# Nanobody design against an Aliarcobacter GGDEF domain protein

The target was a GGDEF domain-containing protein from Aliarcobacter, possibly just one domain of it. The binder, a 117-residue nanobody, was modelled against a site formed mainly by a helix and a nearby strand.

Target sequence: MDYFKKVNDNFGHQIGDEVLIESAQVLSKNIRNVDILGRWGGEEFLVICPETKIEDAIKVASHINAAIKLHKFTTYPNTVTISLGVATFSKHIKNVDDIILNADKALYQAKEEGRDKVIAFYE

Starting nanobody: QVQLQESGGGLVQAGGSLRLSCKASGITFSLYQMTWYRQAPGKERELVALILFDGTIMTVDSVKGRFTISRDNVQNTVYLEMNNLKPEDTAVYYCNANLNGRGLDYWGQGTQVTVSS

In silico complex, binder last:
């Protein structure tokens, strides 16, 4: 989630926690029934898309990105945006940890390049 | 080189209509998400409407029913049809093109829309 420290600093942790809860609800509504949503850290989520090509994973990420920034949060008055890193299997990938690392590299790039965007990891 | 050119802005009376256009060159237009933003004086830029590369449309509640986004992939153009305009719609309107997956992001120069009472 983009600029989440600013939400907590300006509006307090209770509003920040409500923003996280509502964001998780929006994510759940915008993924497929077979997809798995988990919380990865304080302000980060992980979505696992089984048997999904990179192009289709980018579509899922694009719908999530759009849905979050158009969502009107209950108590937080401002727009919330998210940045997303996307990764999938390639012939150089041996395990799930490598896929997650690649997604995290793409996520970091999205944040460095202005946030509020979807970047896929390409070798 | 990539260019986004907005047009169709101007001065209009409250209740009137305008159609904004944004013509893109230098990109494979059909692969891009297109978004209209606006920025009123002294305010932060805000999202108005977007259309994803798969044709999905999302519009903010404040303009829903009054503004319609559409795209023409043959003409490489995105449109914003604005009806029943109000003075609070006065802003500079910006076109944005984004290639999801690659993080490529392009902005137009903006076109002024002024709605008088």
């Amino acid at each position: 989630m983009d600029y989440f420290k600013k939400v907590n600093d300006n509006f307090g942790h209770q509003i920040g926690d409500e923003v996280l809860i509502e964001s998780a609800q929006v994510l759940s509504k915008n993924i497929r029934n077979v997809d798995i949503l988990g919380r990865w850290g304080g302000e980060e989520f992980l979505v696992i898309c089984p048997e999904t090509k990179i192009e289709d994973a980018i579509k899922v990420a694009s719908h999530i990105n759009a849905a979050i920034k158009l969502h009107k949060f209950t108590t937080y008055p401002n727009t919330v945006t998210i940045s997303l890193g996307v990764a999938t299997f390639s012939k150089h990938i041996k395990n799930v940890d490598d896929i997650i690392l690649n997604a995290d590299k793409a996520l970091y790039q999205a944040k460095e390049e202005g946030r509020d965007k979807v970047i896929a990891f390409y070798e | 080189q990539v260019q986004l050119q907005e047009s169709g802005g101007g001065l209009v009376q409250a209740g009137g209509s305008l159609r904004l256009s944004c013509k893109a060159s230098g990109i494979t237009f059909s692969l891009y998400q297109m978004t209209w933003y606006r920025q009123a004086p002294g305010k932060e830029r805000e999202l108005v409407a977007l259309i994803l590369f798969d044709g999905t449309i999302m519009t903010v509640d404040s303009v829903k029913g009054r503004f319609t986004i559409s795209r023409d992939n043959v003409q490489n153009t995105v449109y914003l049809e604005m009806n029943n305009l109000k003075p609070e719609d006065t802003a500079v309107y910006y076109c944005n093109a984004n290639l999801n997956g690659r993080g490529l992001d392009y902005w137009g120069q903006g076109t002024q829309v002024t709605v008088s009472s």

Numbering is sequential along each chain and follows no antibody scheme. All structures and reported effects on binding came from computation, not experiment.

At the start, the nanobody's CDR2 and framework covered the target helix from K59 to L70, while CDR3 reached target S62, the K117–A120 strand and Y122. Each variant was made from, and compared with, the best design so far, called the working design. All mutations were in the nanobody.

## L50→K, F53→M and G103→S

Predicted affinity fell with these three mutations. In CDR2, L50 had packed against target A66 and L70, and F53 against K59; in CDR3, the G103 backbone had hydrogen-bonded to target K117. Lysine may have suited the nonpolar patch poorly, but the variant had no reliable pose and no mutation could be singled out.

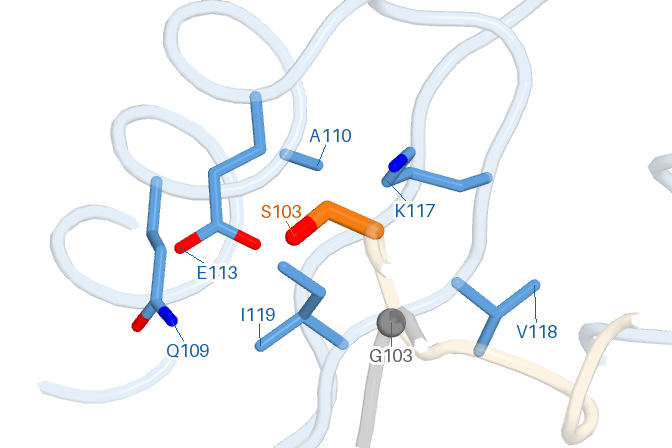
G103→S, overlaid on the earlier pose near target E113 and K117, with the old side chain gray, the new one orange and target residues blue. Only one of the repeated predictions is pictured each time, with dashes for its possible hydrogen bonds; some don't hold up in repeat predictions, and the text doesn't count them.

## D54→E and N100→P

This pair was predicted to be harmless, ranking about level, and was not adopted. D54 in CDR2 had hydrogen-bonded to target H63, and N100 in CDR3 to target S62. Proline cannot make that side-chain bond, but the pose was too uncertain to show whether anything compensated.

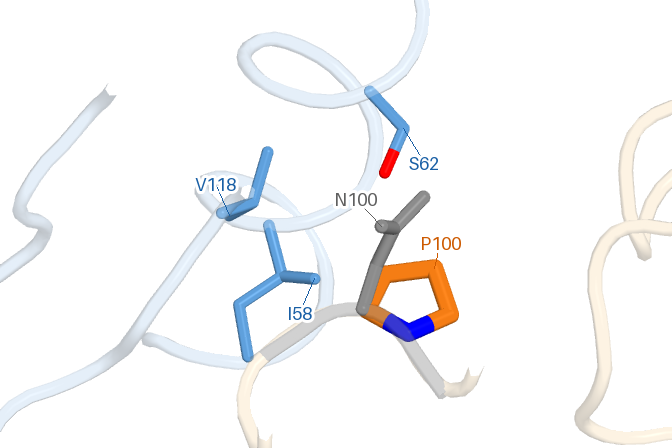
N100→P beside target I58, S62 and V118.

## L50→V, L52→D and G103→N

The variant ranked lower and could not be placed with confidence. It shortened L50, put a charge where CDR2's L52 had packed against target H63, and added a side chain beside the target strand. Any of these could have contributed.

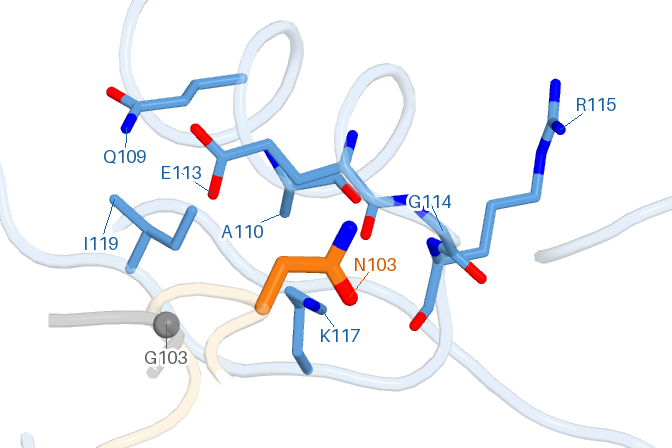
G103→N, overlaid on the earlier pose near target E113, K117 and I119.

## N98→Q, G101→L and D105→E

Together, these CDR3 mutations were predicted to be harmful. N98 had lacked a steady contact and D105 had only grazed target K117, whereas G101 had made backbone-to-backbone hydrogen bonds with target V118 and A120. Leucine crowding that pairing was a plausible cause, though no dependable pose emerged.

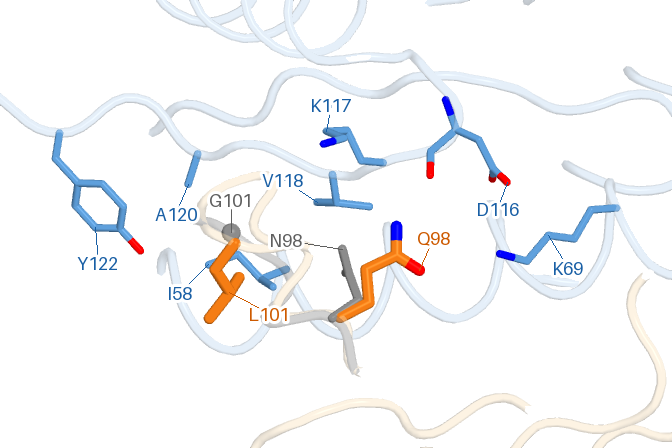
G101→L and N98→Q, overlaid on the earlier pose with target K69, V118 and A120.

## D54→E

On its own, D54→E lowered predicted affinity. Glutamate kept the charge of the aspartate that had bonded to target H63 but reached one carbon farther. The extra length may have fitted poorly among these particular neighbours; the binding geometry was unresolved.

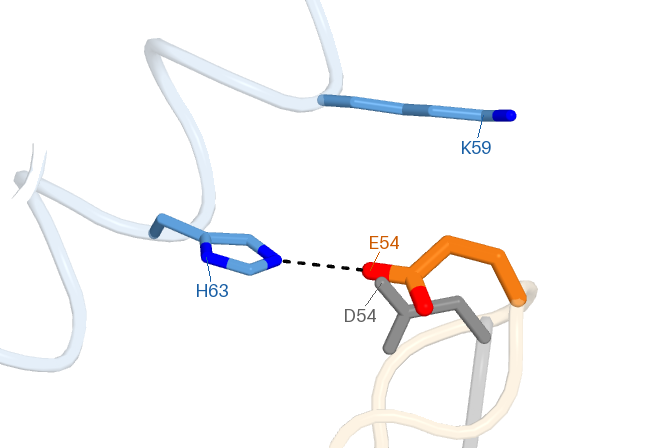
D54→E with target K59 and H63.

## T56→N

The T56→N variant ranked lower. This CDR2 threonine had rested against target H63, and asparagine, more polar and without a methyl group, may have packed less well. No trustworthy pose was available to check this.

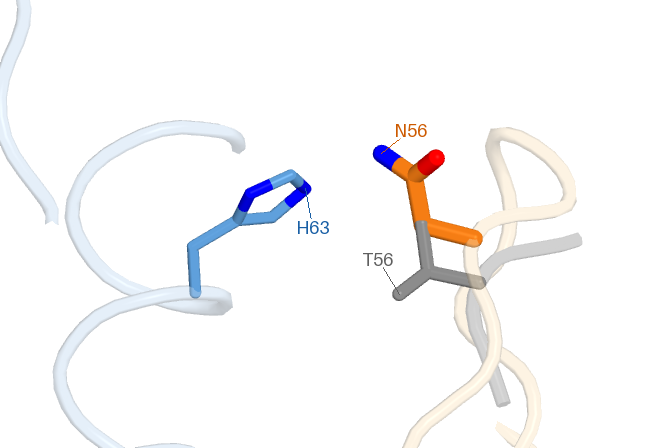
T56→N next to target H63.

## G103→Y

Predicted affinity dropped with G103→Y, and the starting nanobody remained the working design. Glycine takes little room and allows unusual backbone angles, either of which may have supported its bond to target K117. The tyrosine variant's placement was uncertain.

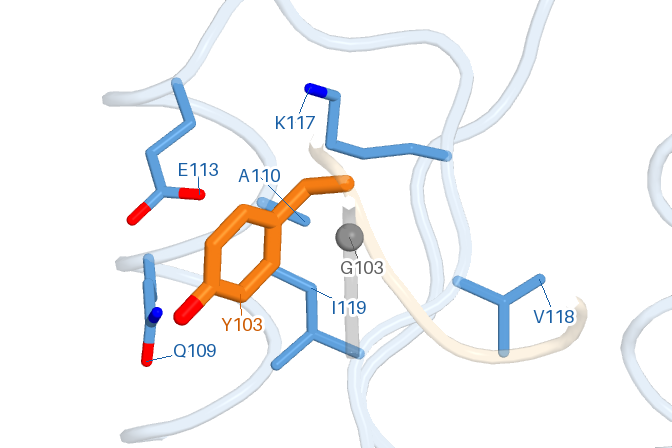
G103→Y, overlaid on the earlier pose among target Q109, E113, K117 and I119.

## L52→F and N100→P

This pair was predicted to be helpful and became the working design. Where L52 had packed only against target H63, the larger aromatic ring covered S62 too. P100 packed on S62 in place of asparagine's hydrogen bond.

Framework Y37 gained a hydrogen bond to target K69, while L50 lost contact with target L70, and both D54's bond and T56's packing with H63 disappeared. Broader coverage of the helix may have outweighed these losses, but neither mutation was tested alone.

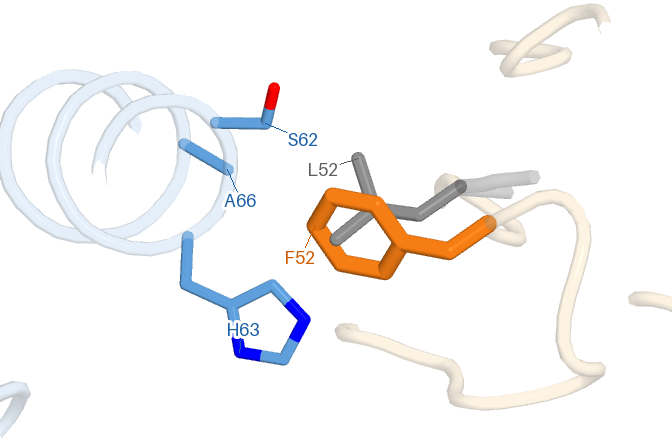
L52→F against target S62, H63 and A66.

## G103→L

G103→L ranked far lower and gave no credible pose. Like tyrosine, leucine added bulk where the backbone had bonded to target K117, suggesting that this position needed glycine's small size or flexibility.

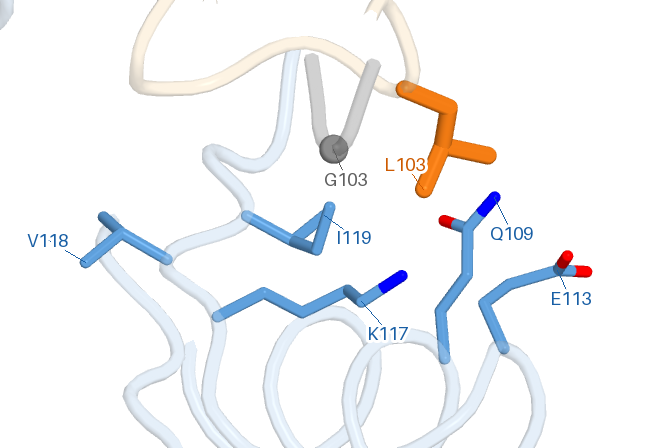
G103→L near target E113, K117, V118 and I119.

## M58→V and G101→W

Predicted affinity fell sharply with this pair. M58 in CDR2 had spanned target H63, A66 and L70, probably beyond valine's reach. Tryptophan may also have obstructed G101's backbone pairing with target V118 and A120. The pose was unreliable, and the two effects could not be separated.

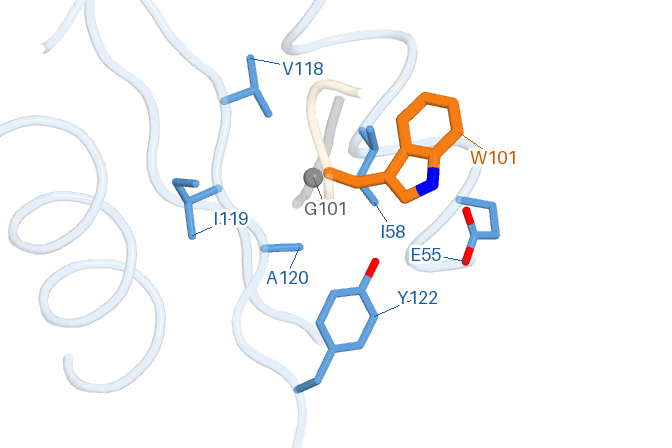
G101→W, overlaid on the earlier pose near target I58, V118 and A120.

## L50→V

Alone, L50→V raised predicted affinity and was carried forward. Leucine had packed against target A66; valine only brushed it, and F52 gained packing there. The shorter side chain apparently made room for the ring, which had been absent when V50 appeared in a lower-ranking combination.

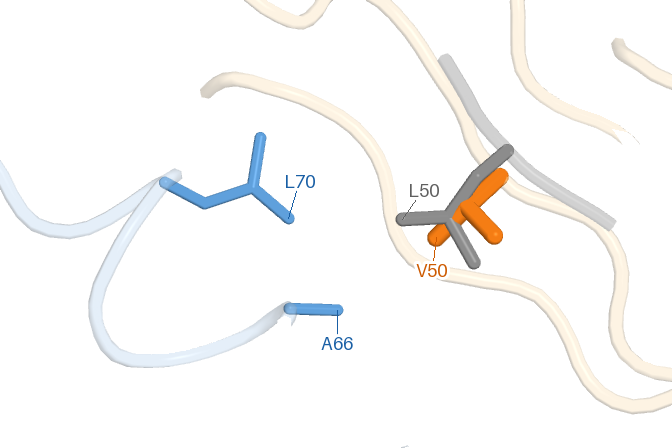
L50→V beside target A66 and L70.

## Q33→E, F53→L and D54→E

This variant ranked higher and became the working design. In CDR1, Q33's faint contact with target S62 became a hydrogen bond from E33. L53 gave up phenylalanine's packing on target K59, but E54 packed there, where aspartate had hardly reached, and hydrogen-bonded to target H63. T56 regained H63, while G101 lost its bond to target V118.

Acidic side chains were a reasonable match for this serine, histidine and lysine surface. However, D54→E alone had been predicted to be harmful earlier, so either its surroundings mattered or the other mutations supplied the gain.

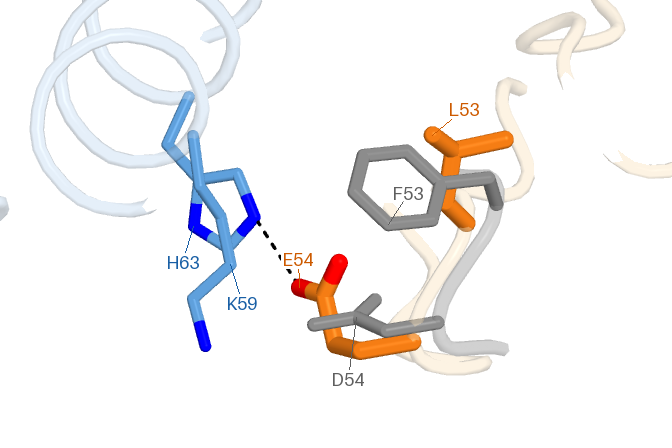
D54→E and F53→L with target K59 and H63.

## G103→S

Predicted affinity declined with G103→S. Glycine's backbone had by then bonded to both target K117 and the V118 backbone. Serine hydrogen-bonded to target E113 and K117 but lost the V118 pairing, suggesting that even a small side chain disturbed the fit against the strand.

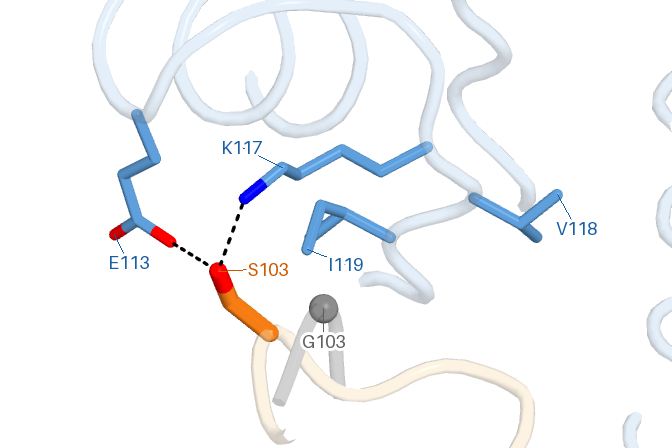
G103→S with target E113, K117, V118 and I119.

## G101→E

G101→E was predicted to be very harmful and left the pose undetermined. Glycine had still been paired with the backbone of target A120. As with leucine and tryptophan, a side chain probably hindered that close approach, and the charge may have added to the cost.

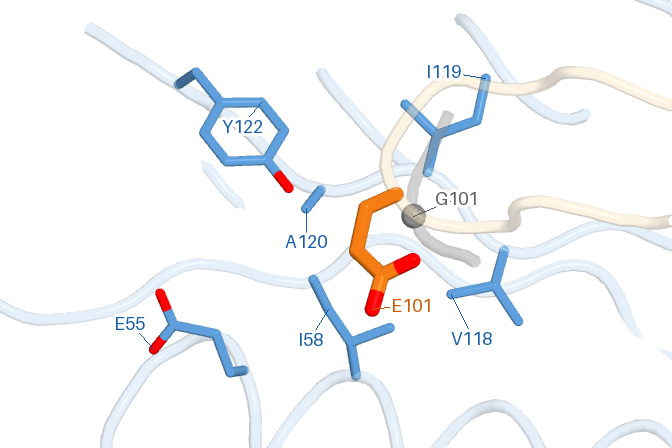
G101→E, overlaid on the earlier pose near target E55, I58 and A120.

## R102→S

R102→S ranked higher and joined the working design. This CDR3 arginine had packed against target Y122, whereas serine made only glancing contact with target E113, V118 and I119. Framework E44 gained hydrogen bonding to target T79. The local contacts did not explain the gain, though losing a long side chain may have let the nanobody settle differently.

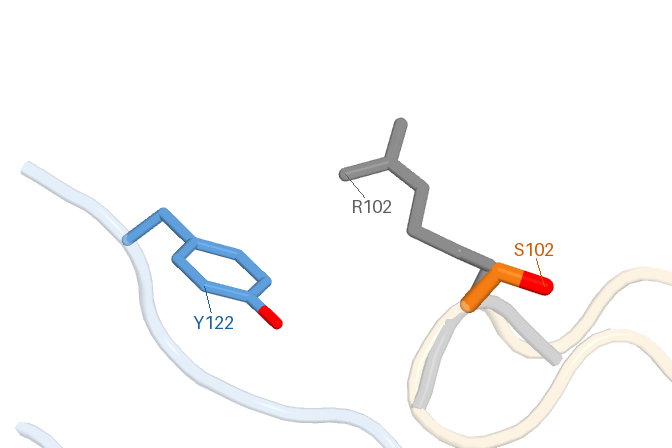
R102→S near target Y122.

## F52→Q, G101→V and S102→F

Predicted affinity fell steeply, and the variant was not kept. Glutamine removed the ring covering target S62, H63 and A66, valine put a branched side chain at the bond to target A120, and phenylalanine restored bulk at position 102. All were plausible liabilities, but no firm pose was found.

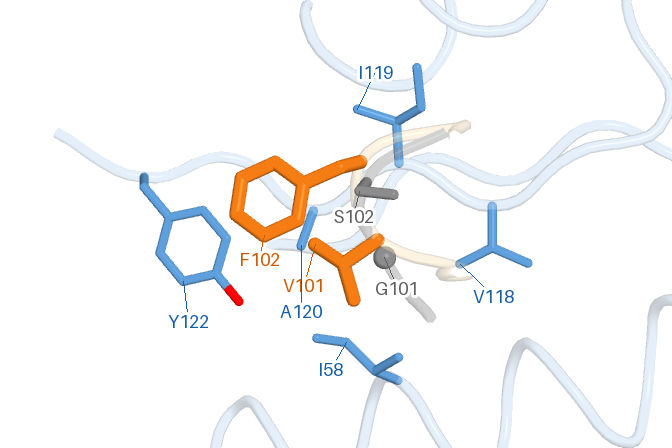
G101→V and S102→F, overlaid on the earlier pose near target V118, A120 and Y122.

## The final design

The best design carried Q33→E, L50→V, L52→F, F53→L, D54→E, N100→P and R102→S. It ranked far higher than the start, with moderate confidence in its predicted interface.

Final nanobody: QVQLQESGGGLVQAGGSLRLSCKASGITFSLYEMTWYRQAPGKERELVAVIFLEGTIMTVDSVKGRFTISRDNVQNTVYLEMNNLKPEDTAVYYCNANLPGSGLDYWGQGTQVTVSS

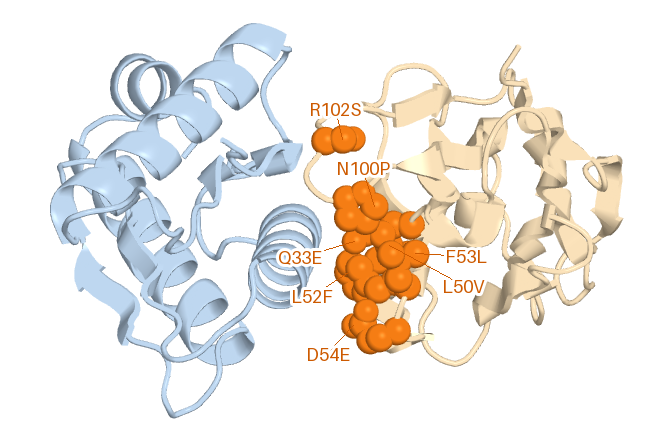
The final complex, with the target pale blue, the nanobody pale orange and the side chains that differ from the start as orange spheres.

## What the predictions favored

Along the target helix, the predictions favored nonpolar coverage. Nanobody F52 lay over S62, H63 and A66, with the smaller V50 beside it and T56 against H63. M58 spanned the helix from H63 to L70, and framework L47 and V60 also covered L70.

Polar nanobody side chains supplied hydrogen bonds around this patch: E33 to target S62, E54 to H63, Y37 to K69 and E44 to T79. Their individual contributions were not established.

At the target strand, the predictions favored backbone contact, with nanobody G101 bonded to A120, G103 bonded to K117, and serine preferred over arginine between them. Replacing either glycine was the clearest thing to avoid, since every variant that did so ranked lower. Asparagine at 56 was also disfavored, as were polar residues at 50 or 52, though those were only tested in combinations.